# Swapping side chains on a minibinder against a MerR-family regulator

An arginine followed directly by two tyrosines is the feature to notice on this target: positive charge and two aromatic rings, side by side on one helix. The target is a DNA-binding transcriptional regulator of the MerR family from Bifidobacterium, and the binder is a 79-residue minibinder. Every structure and every binding outcome below is a computed prediction; nothing here has been measured.

Target sequence: MSTQKWHSIGEASLYCGLPESTLRYYEDVGIIEPIARDPQSGHRAYSDADLQSLLIISCLSATGMSLAKMKEYMANRERGKAGASTEIELLQDQKRLLEEEQRFLQAREEYVALKINYWQAVSAGDDAEASRIGSLAEEKVKRLSHWHDSPAPETKPTTKHDISTT

Starting binder sequence: MKKEITYEELYEKVKEDLRNVVKLYKEYKEDGDIDIDLKDFLEEIANVLKGDYLEYKGFNEKFIKKLMKKVKEEILKEQ

The predicted pose of the binder on its target:
């Protein structure tokens, strides 16, 4: 059997790309199993298995997965067939959330593209096309706004329309 | 499968969660186990917690980030 190698929290942090304070937090909230302590120093000693667990957590966190779902995923990770349906459901739920964010991002890209086309029409002196695109952009913002009622948004700057009048 | 919550309920949940993070920071500091300040720790853990709030219907990522920033600043002023 190979000799167990131990890693410091600093080495674990570099390996998984997470700050040391985040590793402590993940241990305290139970996403990972309690980490062994060096009997001489009392410092955390990460095994190779611990490092592999941290890589998985880093990937799940990068998808935006909630702490509760990451904890459930890690708790079922070693159960093989018995845990598989739970893991699939957790990942399917996360996949649906990511797909929603992708649709929202795409709608924002489409709006930006319309605004680019608007200014290209203005640059070309095509007032009819600029007016048409401007109306499309306004309609798209109205239809795609799906945010909760928020108090007090930032004050917006004055529109350029006021500047262009003689 | 997004969850339902009102804005007031979400605001109070974020506030409670970040106050609990402050309690953990104080424990880590007392134990000598943290080298960064509260502001930096709160920023790190707020980023970790963001995923929890994205599960709520009616609030996109931009709104959640703005809400968390506001609550974080309020909590830091309390310290």
């Amino acid at each position: 059997m190979s000799t167990q190698k131990w890693h410091s929290i600093g080495e674990a942090s570099l390996y998984c790309g997470l700050p040391e304070s985040t590793l402590r937090y993940y241990e305290d909230v139970g996403i990972i199993e309690p980490i062994a302590r060096d009997p001489q120093s009392g410092h955390r000693a990460y095994s190779d298995a611990d490092l592999q667990s941290l890589l998985i957590i880093s990937c799940l966190s990068a998808t935006g997965m909630s702490l509760a779902k990451m904890k459930e995923y890690m708790a079922n990770r070693e159960r093989g067939k018995a845990g598989a349906s739970t893991e699939i459901e957790l990942l399917q739920d996360q996949k649906r959330l990511l797909e929603e964010e992708q649709r929202f991002l795409q709608a924002r890209e489409e709006y930006v593209a319309l605004k680019i086309n608007y200014w290209q029409a203005v640059s070309a002196g095509d007032d009819a096309e600029a007016s048409r695109i401007g109306s499309l952009a306004e309609e798209k913002v109205k239809r795609l706004s799906h945010w909760h009622d928020s108090p007090a948004p930032e004050t917006k700057p004055t529109t350029k329309h006021d500047i262009s009048t003689t | 499968m997004k969850k339902e919550i009102t804005y007031e309920e979400l605001y109070e949940k974020v506030k409670e969660d970040l106050r609990n993070v402050v309690k953990l920071y104080k424990e880590y500091k007392e134990d000598g186990d943290i080298d960064i300040d509260l502001k930096d720790f709160l920023e790190e853990i707020a980023n970790v917690l963001k995923g929890d709030y994205l599960e709520y219907k009616g609030f996109n990522e931009k709104f959640i980030k703005k809400l968390m920033k506001k609550v974080k600043e309020e909590i830091l002023k309390e310290q």

That motif is the target's Arg24, Tyr25 and Tyr26. In the starting model, the binder's Tyr28 (helix 1) lies against Arg24 and hydrogen-bonds to Asp28, while Ile45 (helix 2) covers Tyr25. Nearby, binder Glu44 reaches Ser21 and Glu55 pairs with Lys69. At the other end, binder Lys2 pairs with Glu100. Each candidate below is compared with the parent, meaning the best design so far.

## Methionine in place of Glu44, asparagine in place of Gly51

For the binder carrying both swaps, association with the target is predicted to be disfavored relative to the parent, which stays. Both positions are on helix 2. Glu44 touches the target's Pro19 and hydrogen-bonds to Ser21; Met44 keeps only the proline contact. Asn51 gains a hydrogen bond to the backbone of Gly64, where Gly51 made only slight contact. The binder also shifts, and Lys2 loses its packing against Glu100. Methionine's lack of charge or a hydrogen-bonding group may contribute, but the two swaps can't be separated.

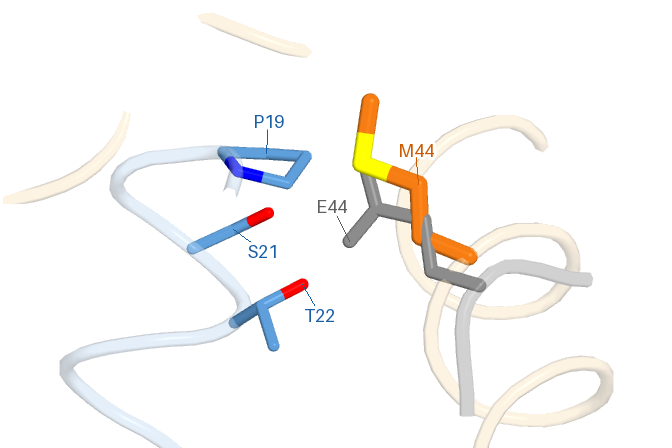
Methionine in place of Glu44, near the target's Pro19, Ser21 and Thr22 (old side chain gray, new one orange, target residues blue). These views use one predicted model apiece and draw its polar contacts as dashes; a bond that most other predictions lack is treated as absent in the text.

## Valine in place of Leu54, threonine in place of Asn60

Under this pair, the binder's predicted affinity moves downward, so the parent is kept. Leu54, on helix 2, lightly brushes the target's Leu97 and Glu101, and the shorter valine loses even that. Asn60, in the loop after helix 2, sits against Phe104; Thr60 lands against His148 instead. Phe63 picks up Pro151 as the binder shifts. A plausible reading is that the smaller Val54 fills less space, though Thr60 could matter just as much.

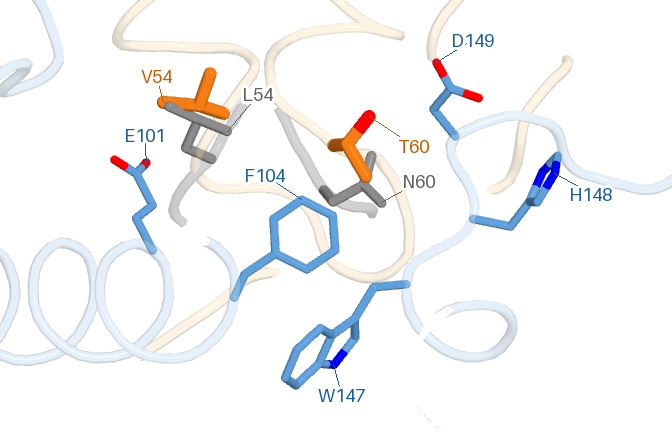
Valine in place of Leu54 and threonine in place of Asn60, with the target's Glu101, Phe104 and His148 among the residues drawn.

## Leucine in place of Glu44, valine in place of Ile45

This variant is annotated, by prediction, as strongly affinity-lowering, and the parent stands. These helix 2 neighbors normally cover adjacent patches: Glu44 on Pro19 and Ser21, Ile45 on Tyr25. With both changed, the model can't place the binder reliably, so there are no new contacts worth interpreting. One swap removes a charge and the other trims a greasy side chain; which does the damage is unknown.

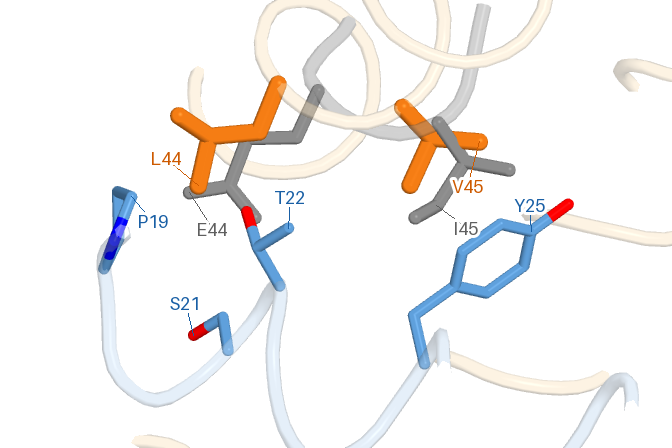
Leucine in place of Glu44 and valine in place of Ile45, near the target's Pro19, Ser21, Thr22 and Tyr25.

## Proline in place of Gly51, arginine in place of Glu55

As for these two helix 2 swaps, the binder is expected to bind about as well as before, and the parent is not replaced. Pro51 rests on the target's Ser66, which Gly51 only grazed. Glu55 hydrogen-bonds to Ser66 and forms a salt bridge with Lys69; Arg55 gives that up and pairs with Asp93. Lys2 loses its contacts with Leu97 and Glu100, while Glu44 gains hydrogen bonds to Thr22. The new charge pair at position 55 probably offsets some of the loss.

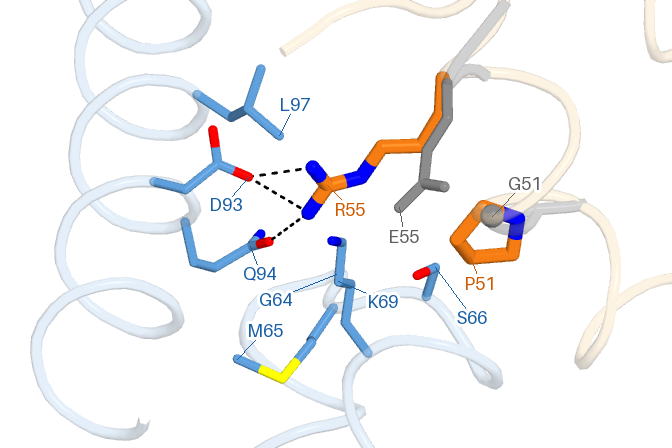
Arginine in place of Glu55 and proline in place of Gly51, with the old binder laid onto the new pose and the target's Ser66, Lys69 and Asp93 among the residues drawn.

## Lysine in place of Glu55, leucine in place of Phe63

For this candidate, association is predicted to be strongly disfavored, and the parent carries on. Lys55 has no lasting contact with the target, so the hydrogen bond to Ser66 and the salt bridge with Lys69 both vanish. Phe63, on helix 3, has no settled partner before or after becoming leucine. Asn60 also loses Phe104. Lysine carries the same charge as the target's Lys69, a likely handicap, and here no replacement partner appears. The leucine swap still can't be ruled out as a contributor.

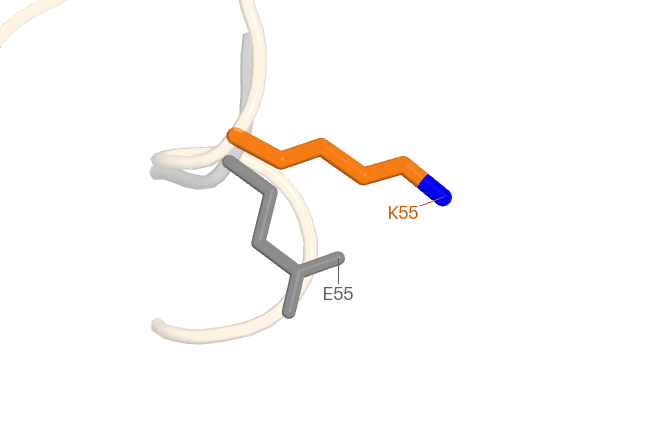
Lysine in place of Glu55, with the old binder laid onto the new pose and no target residue close enough to be drawn.

## Methionine in place of Phe41, lysine in place of Glu44

Under these helix 2 swaps, the predicted affinity drops, leaving the parent in place. Phe41 rests on the target's Ser21, while Met41 only skims it. Lys44 still touches Pro19 but loses Glu44's hydrogen bond to Ser21. Ile45 gains Thr22 and Leu24 gains Asp28, yet Lys2 no longer packs against Glu100. Losing the aromatic ring and reversing the charge are both possible causes, and the pair doesn't separate them.

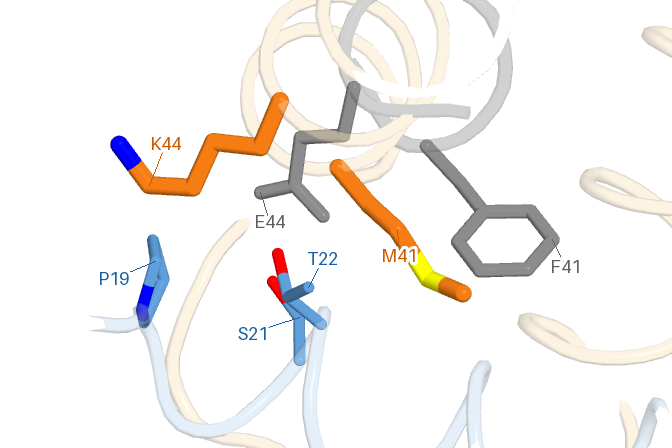
Lysine in place of Glu44 and methionine in place of Phe41, near the target's Pro19, Ser21 and Thr22.

## Asparagine in place of Phe41, tyrosine in place of Phe63

This variant is predicted to be affinity-lowering, so the parent remains. Asn41 makes only marginal contact with Ser21, where Phe41 had settled. On helix 3, Tyr63 finds the target's Glu154, a partner Phe63 lacked. Val21 and Leu24 also gain contacts, but Lys2 and Asn60 lose their packing against Glu100 and Phe104. Small, polar asparagine is probably a poor stand-in for a large aromatic ring, though the tyrosine may share the blame.

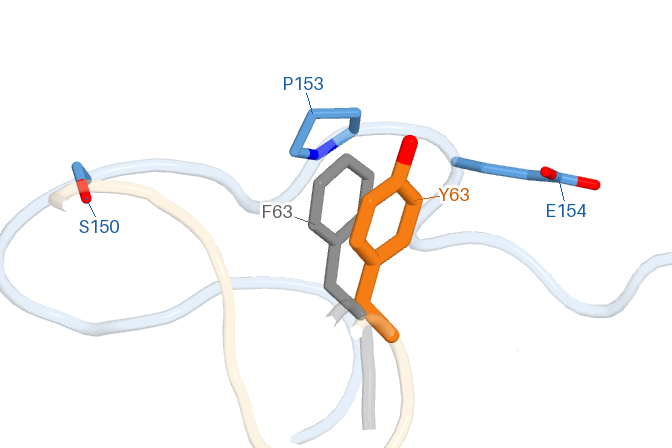
Tyrosine in place of Phe63, near the target's Ser150, Pro153 and Glu154.

## Phenylalanine in place of Glu44, lysine in place of Glu61

With both swaps, the binder is expected to end up binding worse, and the parent holds. Phe44 moves from Pro19 and Ser21 to Thr22. On helix 3, Glu61 sits close to the target's Glu101, a like charge; Lys61 turns that into a salt bridge and also touches His148. On paper that is a repair. But the binder shifts and Lys2 loses its contacts with Leu97 and Glu100, including the salt bridge. That lost charge pair may outweigh the new one.

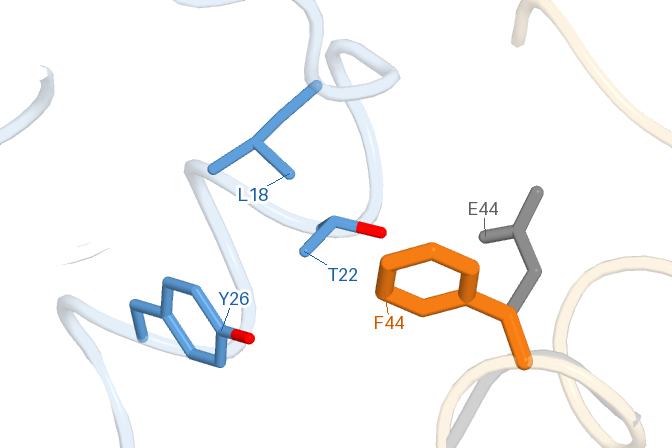
Phenylalanine in place of Glu44, with the old binder laid onto the new pose and the target's Leu18, Thr22 and Tyr26 drawn.

## Glutamate in place of Asp52, aspartate in place of Lys66

For this pair, association is predicted to be on par with the parent, which is retained. Asp52, on helix 2, touches Ser66 and hydrogen-bonds to the backbone of Leu67. Glu52 keeps both, adds packing on Leu67 and also reaches the backbone of Ala68. Position 66, on helix 3, has no settled target contact either way. Aspartate and glutamate share a charge and differ modestly in size, which fits the flat result.

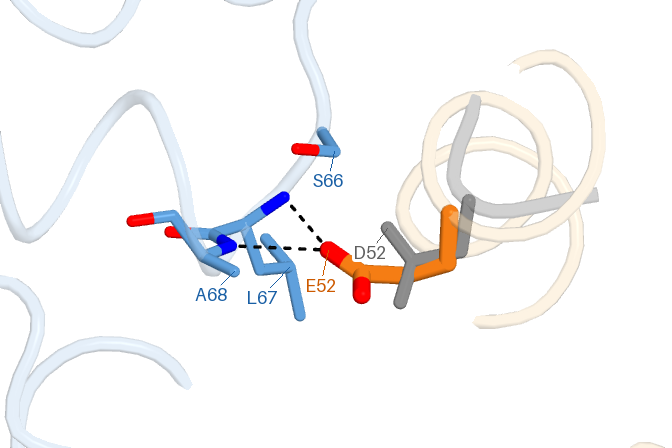
Glutamate in place of Asp52, near the target's Ser66, Leu67 and Ala68.

## Phenylalanine in place of Glu44, serine in place of Phe59

Under these swaps, the predicted affinity does not move, and the parent is unchanged. Phe44 stays on Pro19 but loses the hydrogen bond to Ser21. Position 59, in the loop before helix 3, has no settled contact before or after. Elsewhere Tyr7 gains Ala152 and Pro153, and Asp31 gains a salt bridge with Arg24, while Lys2 loses packing on Glu100. So the Ser21 hydrogen bond can go without a net predicted loss, perhaps because these gains compensate.

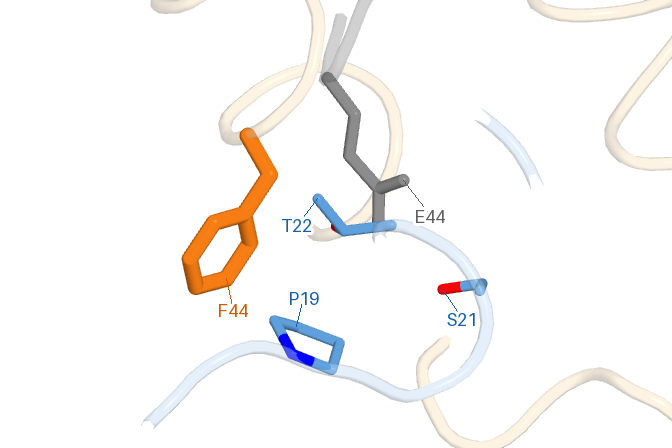
Phenylalanine in place of Glu44, near the target's Pro19, Ser21 and Thr22.

## Valine in place of Ile45, tyrosine in place of Lys57

This variant is annotated, again by prediction, as strongly affinity-lowering, and the parent survives. Val45 still covers Tyr25. Tyr57, in the loop after helix 2, gains packing and a hydrogen bond with the target's His146, where Lys57 had no settled partner. The contact list therefore looks no poorer, and it does not explain the large drop. Valine's smaller size is one possible factor.

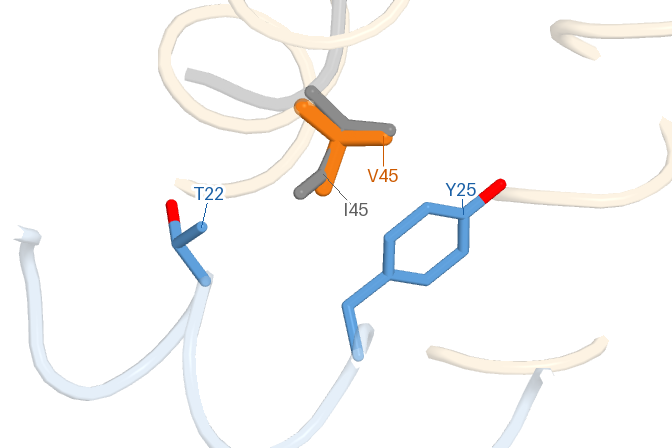
Valine in place of Ile45, near the target's Thr22 and Tyr25.

## Lysine in place of Glu44, asparagine in place of Lys66

As for this candidate, the binder is expected to bind far worse, so the parent stays. The model finds no dependable placement, leaving no new contacts to read. What is at stake on helix 2 is Glu44's contact with Pro19 and its hydrogen bond to Ser21; Lys66, on helix 3, has no settled partner to lose. The charge reversal at position 44 is a reasonable suspect, but not an isolated one.

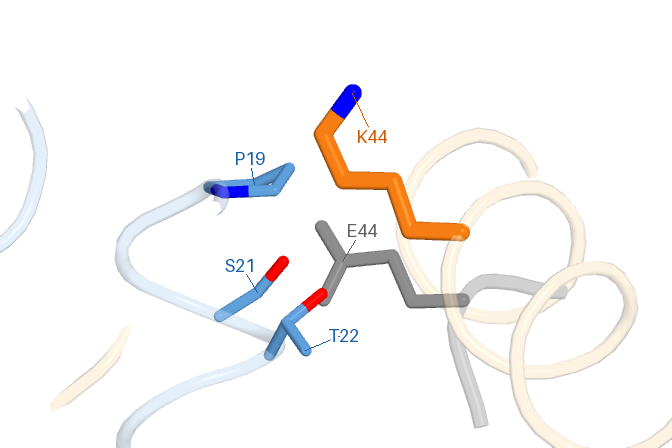
Lysine in place of Glu44, near the target's Pro19, Ser21 and Thr22.

## Phenylalanine in place of Tyr28, phenylalanine in place of Ile45

For the binder carrying both swaps, association is predicted to be favored over the parent, and this candidate becomes the new parent. On helix 1, Phe28 keeps Arg24 and adds Ser21, but loses Tyr28's hydrogen bond to Asp28. On helix 2, Phe45 holds Tyr25 and adds Ser21. Asp31 gains a salt bridge with Arg24, and Glu44 gains hydrogen bonds to Thr22. The larger aromatic side chain at position 45 likely helps cover this surface, though the pair is untested separately.

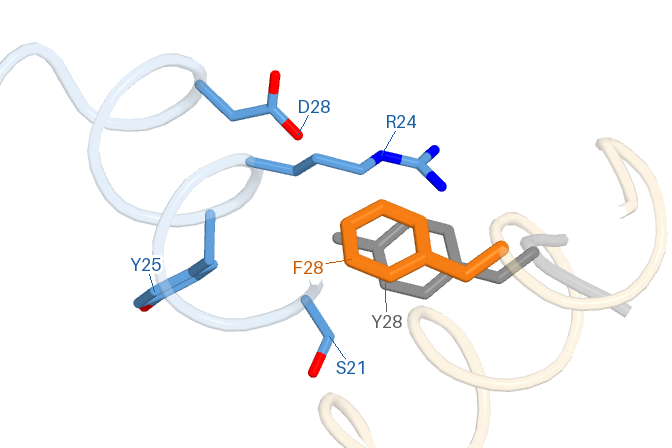
Phenylalanine in place of Tyr28, with the old binder laid onto the new pose and the target's Ser21, Arg24, Tyr25 and Asp28 drawn.

## Aspartate in place of Lys2, methionine in place of Phe28

Under these swaps, the predicted affinity falls sharply, and the new parent is kept. Lys2, in the loop at the start of the chain, packs on Leu97 and Glu100 and forms a salt bridge with Glu100. Asp2 has no lasting contact, and the binder adopts a different pose. Met28 still touches Ser21 and Arg24. Putting a negative charge where the partner is also negative is the likelier problem, but methionine's lost ring may contribute.

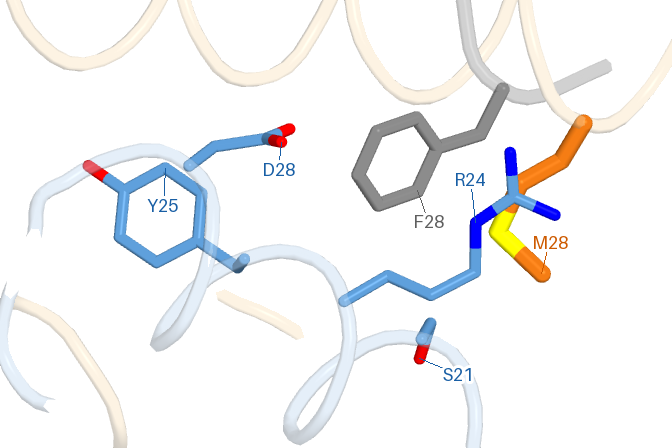
Methionine in place of Phe28, near the target's Ser21, Arg24, Tyr25 and Asp28.

## Serine in place of Tyr7, tyrosine in place of Phe41

This variant is predicted to be strongly affinity-lowering, and the parent is retained. Tyr7, on helix 1, rests against the target's Pro151, and Phe41 only skims Ser21. After the swaps the binder has no reliable placement. Serine is far too small to replace tyrosine's aromatic surface, a plausible cause, but Tyr41 came along too.

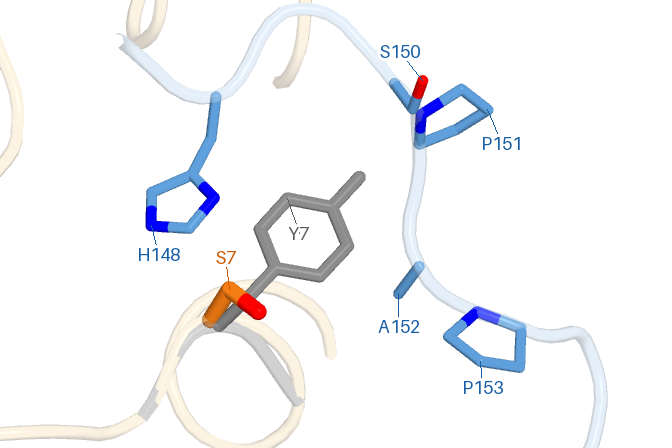
Serine in place of Tyr7, laid onto the earlier design's pose, with the target's His148, Pro151 and Pro153 among the residues drawn.

## Tyrosine in place of Phe28, alanine in place of Phe59

With these two swaps, the binder is expected to bind better, and it becomes the parent. Tyr28 keeps Phe28's contacts with Ser21 and Arg24, and adds hydrogen bonds to Asp28 and to the backbone of Tyr25. In the loop, Phe59 made slight contact with Trp147; Ala59 makes equally slight contact with Glu101. Tyrosine's hydroxyl, which phenylalanine lacks, probably helps, but alanine's share is unknown.

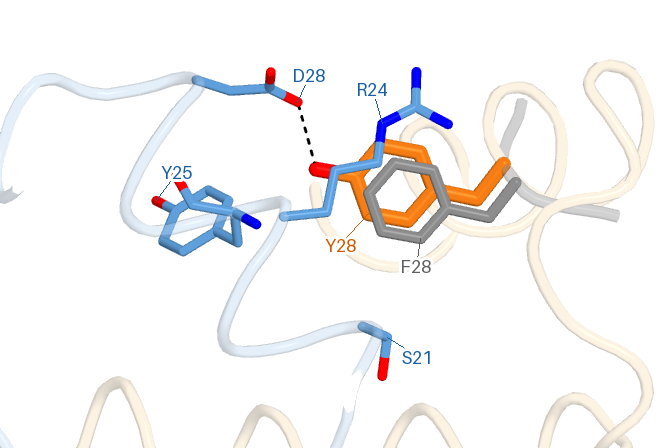
Tyrosine in place of Phe28, near the target's Ser21, Arg24, Tyr25 and Asp28.

## The best design, and what this target wants

This last parent is the overall best, with predicted binding far better than the start. Position 28 is back to its original tyrosine, so the net changes are phenylalanine at 45 and alanine at 59.

Final binder sequence: MKKEITYEELYEKVKEDLRNVVKLYKEYKEDGDIDIDLKDFLEEFANVLKGDYLEYKGANEKFIKKLMKKVKEEILKEQ

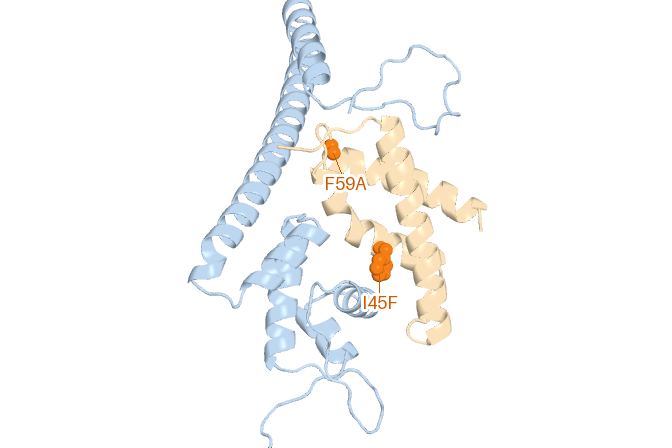
The whole final complex, target pale blue and binder pale orange, with the side chains that differ from the start as orange spheres.

The predictions favor an aromatic cluster around the target's Arg24 and Tyr25. Position 28 wants a ring, preferably tyrosine, which can also hydrogen-bond. Position 45 wants bulk: phenylalanine appears in the improved design, while both candidates with valine fall far behind, always alongside another swap. Acidic Asp31 and Asp33 suit Arg24 in the final model.

Glutamate is the safest choice at 44, where it meets Pro19, Ser21 and Thr22. Methionine, leucine and lysine all appear in weaker candidates, while phenylalanine gives one weaker and one level result. An acid at 52 suits the backbone near Leu67. At 55, glutamate pairs with Lys69; arginine is tolerated in one pairing, but lysine is best avoided.

At the far end, keep a positive charge at position 2 for Glu100. Keep Tyr7 and Phe41 as well, although neither was tested alone. Position 59 accepts small side chains. Finally, be wary of judging a swap by its own new contact: Lys61 and Tyr57 both gain partners in candidates predicted to bind worse.